The target is a bacterial gamma-glutamylcyclotransferase.

Target sequence: MDYIYYFAYGSNLNLKQMKIRCPEFKLIKAITLDGYRLIFRSVADIEKDSNSKVEGVIFMISNQDERNLDKHEGVPNIYRKEYFNCIIDNNEESVLYYKMNSAGIGKPTNKYYNAIQEGYLQNNLNISILKDALKYSISNKKEPIFFSAKWRD

Starting binder sequence: QLNAREAFEEFLRELRERLAEARNNPELRDKVGGAEEKLARVERILAVLERFAPSYDRFSEAEKARVNDKLAEVEELLAVLLSDEDFGFGV

The predicted pose of the binder on its target:
């Protein structure tokens, strides 16, 4: 078992960037993840929300790719590893995704958003989901994003 | 067991290491200095705030507001740094 499945929903949707981060990746399929919402905490995150859905891509990555990606995503301090089950080639498989530890909400930079949008276009994902996430994150701004609440107690 | 402050400080050290490793990438090498400047600004602000942390409860509302403004500046710098198309999170 030298590979795992990984669900990307942010700028790792861009295949050039994925090749740099996970050189041994294989693209498996685009999926819709029901019961989750795409949200921005300056950076991309997803969270459970029964009335929403997120689109992204399942990649197969090596154990070395996973180690490199864990470092890149700031595990465990900013993002943590979480899993969902998904049917892949008629088998139920565990799929890794990165979940942000913070519950803060805030808009992304324009450059960051555009990088994700490019990934959406490359993978034929539904742009409305991305635009709705941006609108939600602007309308529902909530600090802190990166700090513990300890400094604001 | 790391408390939230210690975990955040460890993350900043890991971020500095990420930028140092990026110097070995020919496509990123010339861009690293800008990211390092932002990280250094974050570190300077937090060092100043750490000096005042024991006194925070005695601050006036105006002084607390200035602390909150500095924390907001750190949040903005981190948002730019961590959402950078070259150095930022990919998830």
């Amino acid at each position: 078992m030298d590979y795992i499945y990984y669900f990307a929903y942010g700028s790792n949707l861009n295949l050039k960037q994925m090749k740099i981060r996970c050189p041994e990746f294989k693209l498996i399929k685009a999926i819709t993840l029901d019961g989750y919402r795409l949200i921005f905490r300056s950076v991309a995150d997803i969270e459970k929300d029964s009335n929403s859905k997120v689109e992204g891509v399942i990649f197969m990555i090596s154990n070395q790719d996973e180690r490199n990606l864990d470092k890149h995503e700031g595990v465990p301090n900013i993002y943590r590893k979480e899993y969902f089950n998904c049917i892949i080639d008629n088998n139920e498989e565990s799929v890794l995704y990165y979940k942000m530890n913070s519950a803060g909400i805030g808009k992304p930079t324009n450059k960051y958003y555009n990088a994700i949008q490019e990934g959406y276009l490359q993978n034929n994902l539904n742009i409305s989901i991305l635009k709705d996430a941006l609108k939600y994150s602007i309308s529902n701004k909530k600090e802190p994003i990166f700090f513990s609440a300890k400094w604001r107690d | 067991q790391l408390n939230a402050r210690e975990a955040f400080e460890e993350f900043l050290r890991e971020l500095r290491e990420r930028l140092a490793e990026a110097r070995n990438n020919p496509e990123l090498r010339d861009k690293v200095g800008g990211a390092e400047e932002k990280l250094a600004r974050v570190e300077r602000i937090l060092a100043v705030l750490e000096r005042f942390a024991p006194s925070y409860d005695r601050f006036s509302e105006a002084e607390k507001a200035r602390v909150n403004d500095k924390l907001a500046e750190v949040e903005e710098l981190l948002a730019v740094l961590l959402s950078d198309e070259d150095f930022g999170f990919g998830v």

All structures and effects on binding described here come from a predictive model, not from experiments.

## Variant 1

With the starting binder as the parent, what does R18S/L78W do?

Prediction: The pair is predicted to be harmless but no better, so the parent stays. In binder helix 1, R18 rests against target H72 and hydrogen-bonds to its backbone, whereas the short serine finds no lasting partner. In helix 3, W78 meets target F146 as leucine does. The two mutations may each matter little, or their effects may cancel.

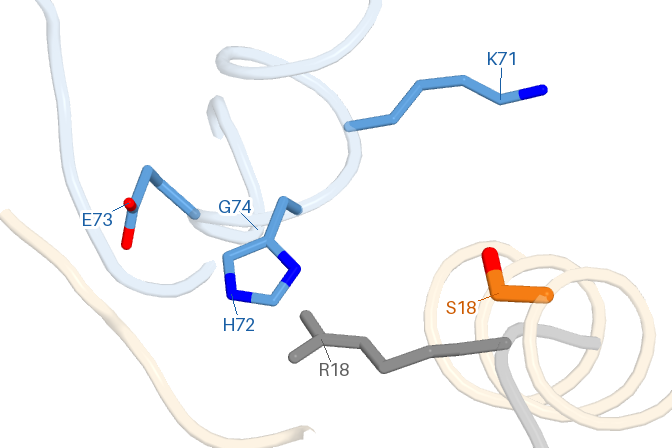
R18S is shown near target K71, H72, E73 and G74, with the old side chain gray, the new one orange and target residues blue. In every panel, a dashed line is a polar contact in that particular model; the text follows the consensus of the predictions, so the two can differ.

## Variant 2

How does the binder fare with F11R/N68E, in helices 1 and 3?

Prediction: The predicted effect is negative, and the pair is dropped. Binder F11 lies against target I78, a hydrophobic contact that the charged arginine does not keep. N68 only grazes target R152, and E68 has no stable partner. The binder shifts, separating its L46 and L49 from target F147 and W151. Losing the ring is a plausible cause, though neither mutation is tested alone.

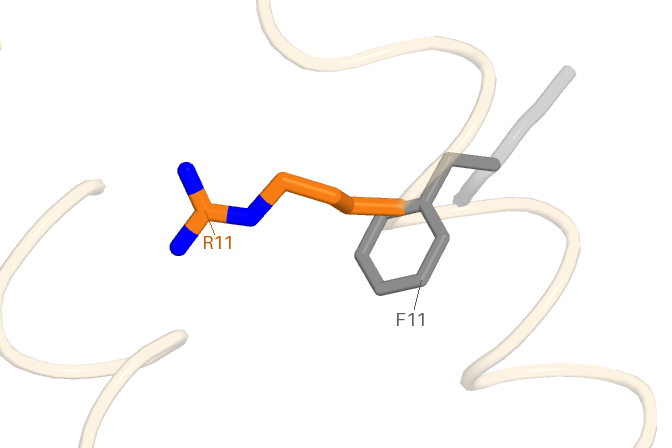
F11R is shown with the old binder overlaid on the new pose and no target residue near enough to draw.

## Variant 3

What happens with F11Q alone?

Prediction: This mutation is predicted to be helpful, and the variant becomes the parent. Glutamine keeps the contact with target I78 and also reaches F146, hydrogen-bonding to its backbone. A neutral amide may suit this spot by lying along nonpolar side chains while pairing with an exposed peptide group. Elsewhere, binder E21 gains a salt bridge to target K71.

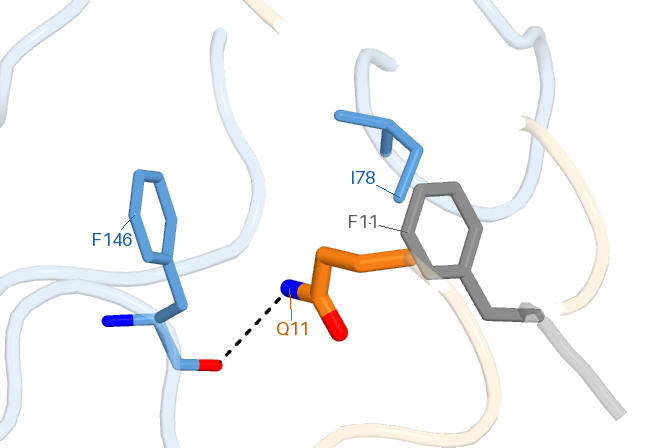
F11Q appears beside target I78 and F146, with the old binder superimposed on the new pose.

## Variant 4

What is the effect of A7S/E10A, both in helix 1?

Prediction: The predicted effect is positive, and both mutations carry forward. Binder A7 sits against target F147, and E10 against target N77, while their replacements only brush those residues and their neighbors. Lighter contacts do not explain the gain. Alanine generally favors a helix more than glutamate does, but neither mutation can be credited separately.

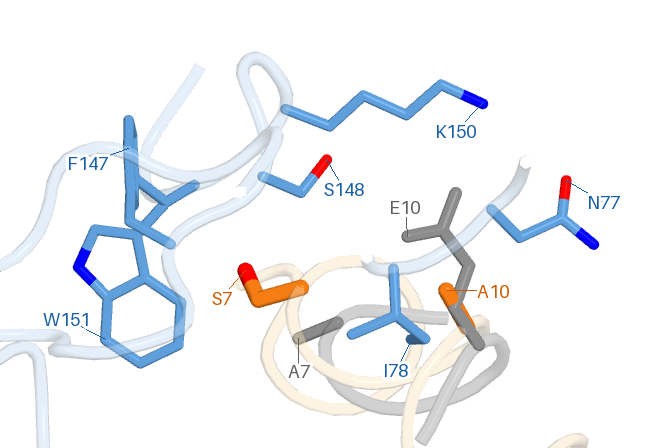
A7S/E10A is shown with target N77, I78, F147, S148, K150 and W151.

## Variant 5

How does F89L/V91I, in the binder's C-terminal loop, compare with the parent?

Prediction: Together they are predicted to be harmful and are not kept. Binder L89 still touches target E73 and I78 but loses the aromatic partner Y79. Binder V91 nestles among target Y9, A44, E73, Y79 and Y98, its backbone hydrogen-bonded to Y6, Y9 and E73. In a shifted pose, I91 leaves this pocket for target S11, Q17 and R21, suggesting that the altered tail anchors less well.

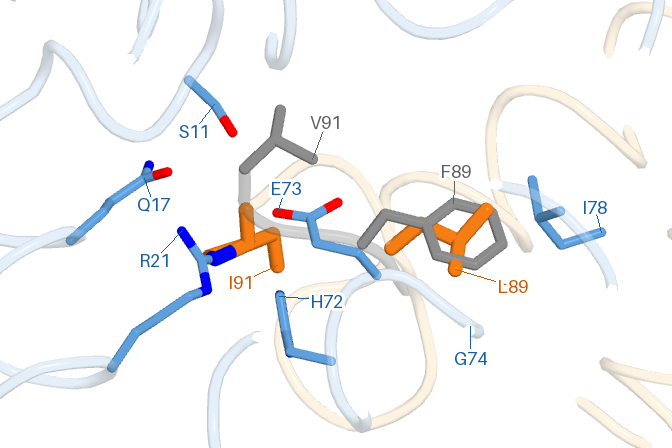
F89L/V91I is shown near target S11, Q17, R21, E73 and I78, with the old binder overlaid on the new pose.

## Variant 6

What does F89W do in the same loop?

Prediction: It is predicted to be very harmful, so the parent stands. Tryptophan touches target E73, I78 and Y79, just as phenylalanine does. Nearby, however, backbone hydrogen bonds rearrange: target S11 switches from binder G90 to V91, and binder E85 loses target R21. The larger ring may disturb how the tail is seated.

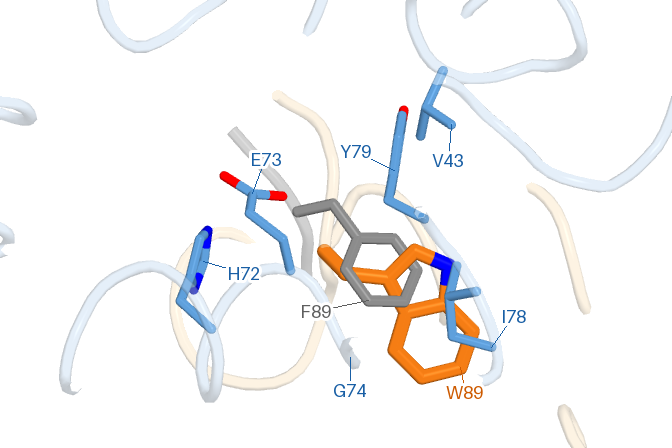
F89W is shown among target V43, H72, E73, G74, I78 and Y79.

## Variant 7

What follows from Q11F, which returns this helix 1 position to its starting residue?

Prediction: The reversal is predicted to be helpful and gives the new parent. The binder shifts, and F11 reaches target M100 as well as the I78 and F146 that glutamine touches. Binder S7 gains a hydrogen bond to target S102. Glutamine is favored before A7S/E10A and phenylalanine afterward, so the preference appears to depend on the neighbors, which may now let the ring settle into this hydrophobic patch.

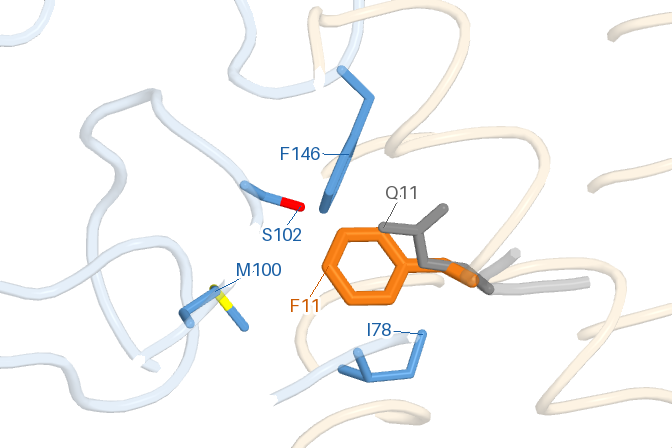
Q11F appears with target I78, M100, S102 and F146.

## Variant 8

How does F89W fare on this parent?

Prediction: The predicted effect is again negative, and F89 stays. Binder W89 retains target E73, I78 and Y79 and even adds a hydrogen bond to the E73 backbone. These contacts do not account for the decline, although a setback on both parents suggests that tryptophan is too bulky here.

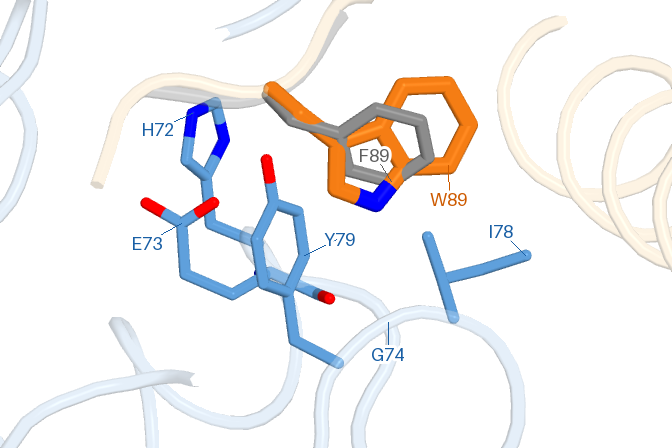
F89W is shown beside target H72, E73, G74, I78 and Y79.

## Variant 9

What does E76L, in helix 3, do to predicted binding?

Prediction: It is predicted to be harmless, with no clear benefit, and is left behind. Neither glutamate nor leucine stays in touch with the target, so trading a charge for a hydrophobic group here probably has little bearing on the interface.

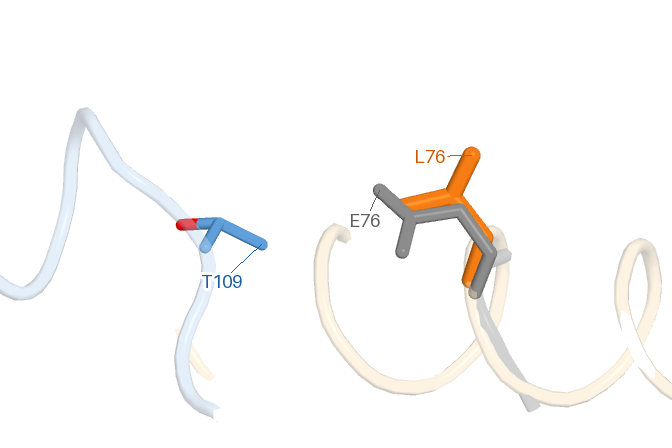
E76L is shown with target T109.

## Variant 10

What comes of L2E/E14A, in the N-terminal loop and helix 1?

Prediction: The predicted effect is strongly negative, and the parent is retained. Binder L2 lies against target N101, their backbones hydrogen-bonded, and E2 loses both interactions. Binder A14 keeps the contact E14 has with target I78 and adds N77. The pose changes, parting binder S7 from target S102 and binder F11 from target M100. Release of this target segment may be the cost, though the mutations are not tested separately.

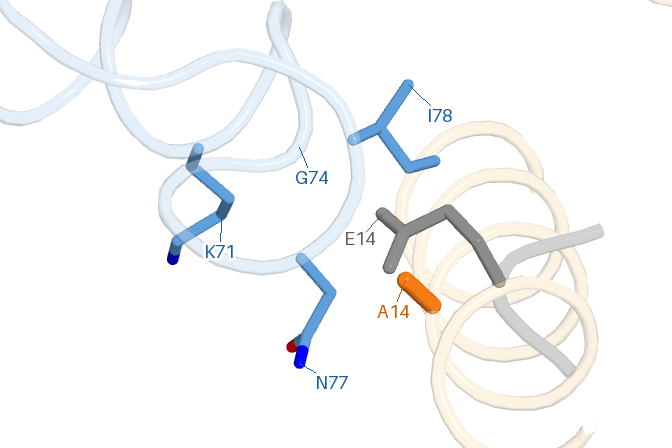
E14A appears near target K71, G74, N77 and I78.

## Variant 11

How does the binder respond to F8L/L78M, in helices 1 and 3?

Prediction: The pair is predicted to be helpful and joins the parent. Partners are unchanged: binder position 8 touches target F146 and F147, and position 78 touches F146. New contacts arise elsewhere, from binder A4 to target F146 and from binder A53 and Y56 to target R152. A smaller leucine and a flexible methionine may together let the helices fit more closely around this aromatic target loop.

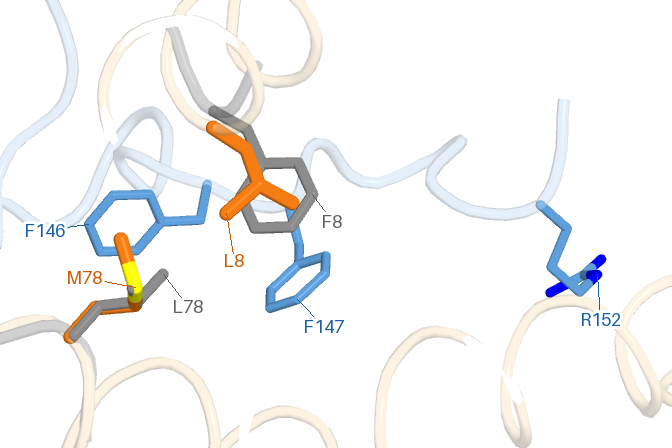
F8L/L78M is shown with target F146, F147 and R152.

## Variant 12

What is the outcome of A53L in helix 2?

Prediction: The predicted effect is neutral, so alanine stays. Binder A53 touches target R152, while the larger leucine meets W151. Binder Y56 gains target F147, but binder L8 and L46 lose it, and L49 loses target W151. The added bulk seems to redistribute packing without improving it.

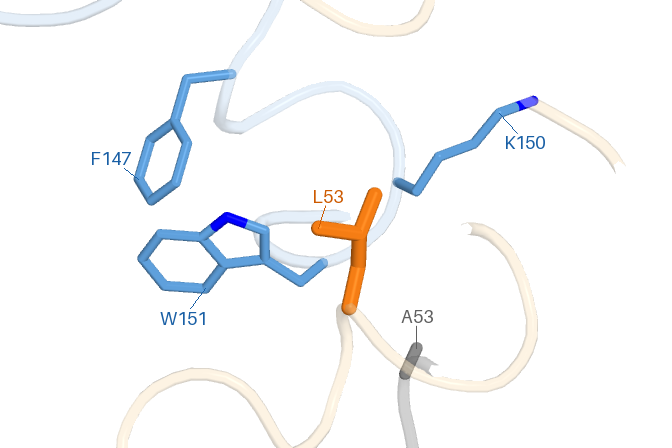
A53L is shown near target F147, K150 and W151, with the old binder superimposed on the new pose.

## Variant 13

What happens when E76Y/L82F places aromatic rings on helix 3?

Prediction: This combination is predicted to be harmful and is set aside. Binder position 76 still has no regular partner, and F82 meets target F146 as leucine does. Farther away, target R152 loses its contact with binder Y56 and its salt bridge with D57. Since position 76 tolerates leucine, crowding at 82 is a reasonable but unproven explanation.

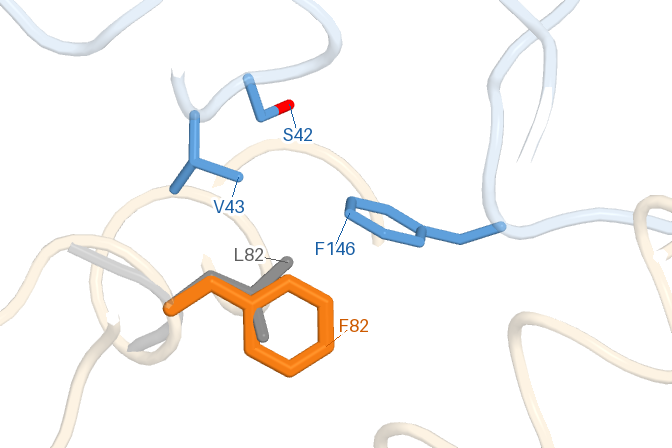
L82F appears beside target S42, V43 and F146.

## Variant 14

How does A4Y/E85N, in helix 1 and the C-terminal loop, turn out?

Prediction: The predicted effect is negative, leaving the parent unchanged. The small binder A4 fits against target F146 and F147, whereas tyrosine lies against G104, I145 and S148, perhaps for lack of room. Binder E85 touches target Q17 and bonds through its backbone to R21, while N85 only hydrogen-bonds to Q17. Either mutation could be responsible.

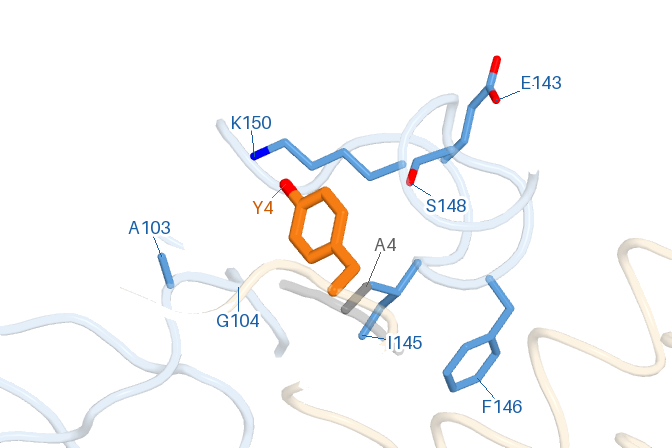
A4Y is shown with nearby target residues including G104, I145, F146 and S148.

## Variant 15

What does S83D/V91I, in helix 3 and at the C-terminus, do?

Prediction: The pair is predicted to be harmful and is not adopted. Binder D83 keeps serine's contact with target Y112 and adds a hydrogen bond to T109. I91 occupies valine's pocket this time, but its backbone bonds to target S11 and Y112 instead of Y6, Y9, G10 and E73. Both variants containing V91I lose the original bonds, hinting that isoleucine is too large, although it is never tested alone.

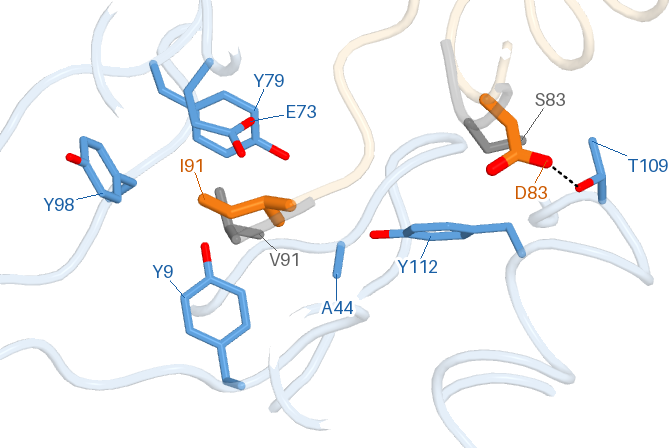
S83D/V91I is shown with target Y9, A44, E73, Y79, Y98, T109 and Y112.

## What the predictions favor

The best design is variant 11, which carries A7S/F8L/E10A/L78M and is predicted to be far better than the starting binder.

Final sequence: QLNARESLEAFLRELRERLAEARNNPELRDKVGGAEEKLARVERILAVLERFAPSYDRFSEAEKARVNDKLAEVEELMAVLLSDEDFGFGV

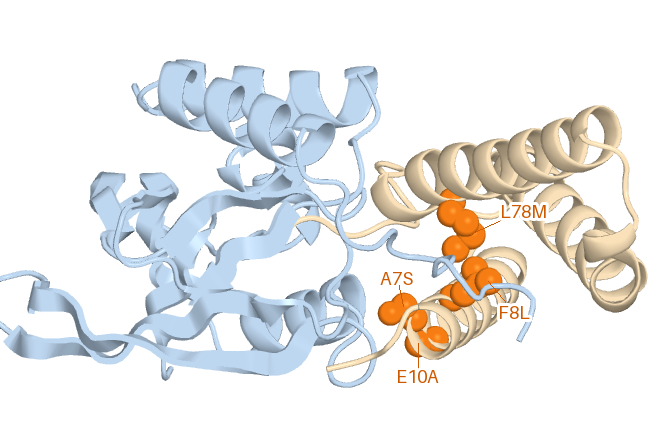
The whole final complex is shown with the target pale blue, the binder pale orange and side chains that differ from the start as orange spheres.

The predictions favor a hydrophobic cradle for target F146, F147 and W151, built largely from modest side chains such as binder A4, L8, L46, L49, L71, M78 and L82, with Y56 and D57 meeting target R152. Alongside S7 and A10, they favor an aromatic F11 against target I78, M100 and F146, while binder L2 and the polar S7 hold target N101 and S102. In the tail, they favor F89 against target I78 and Y79, and a compact V91 whose backbone is hydrogen-bonded within the tyrosine-lined pocket.

The clearest thing to avoid is tryptophan at binder position 89. Paired mutations also argue, less directly, against glutamate at 2, arginine at 11 and extra bulk at 4, 82 or 91.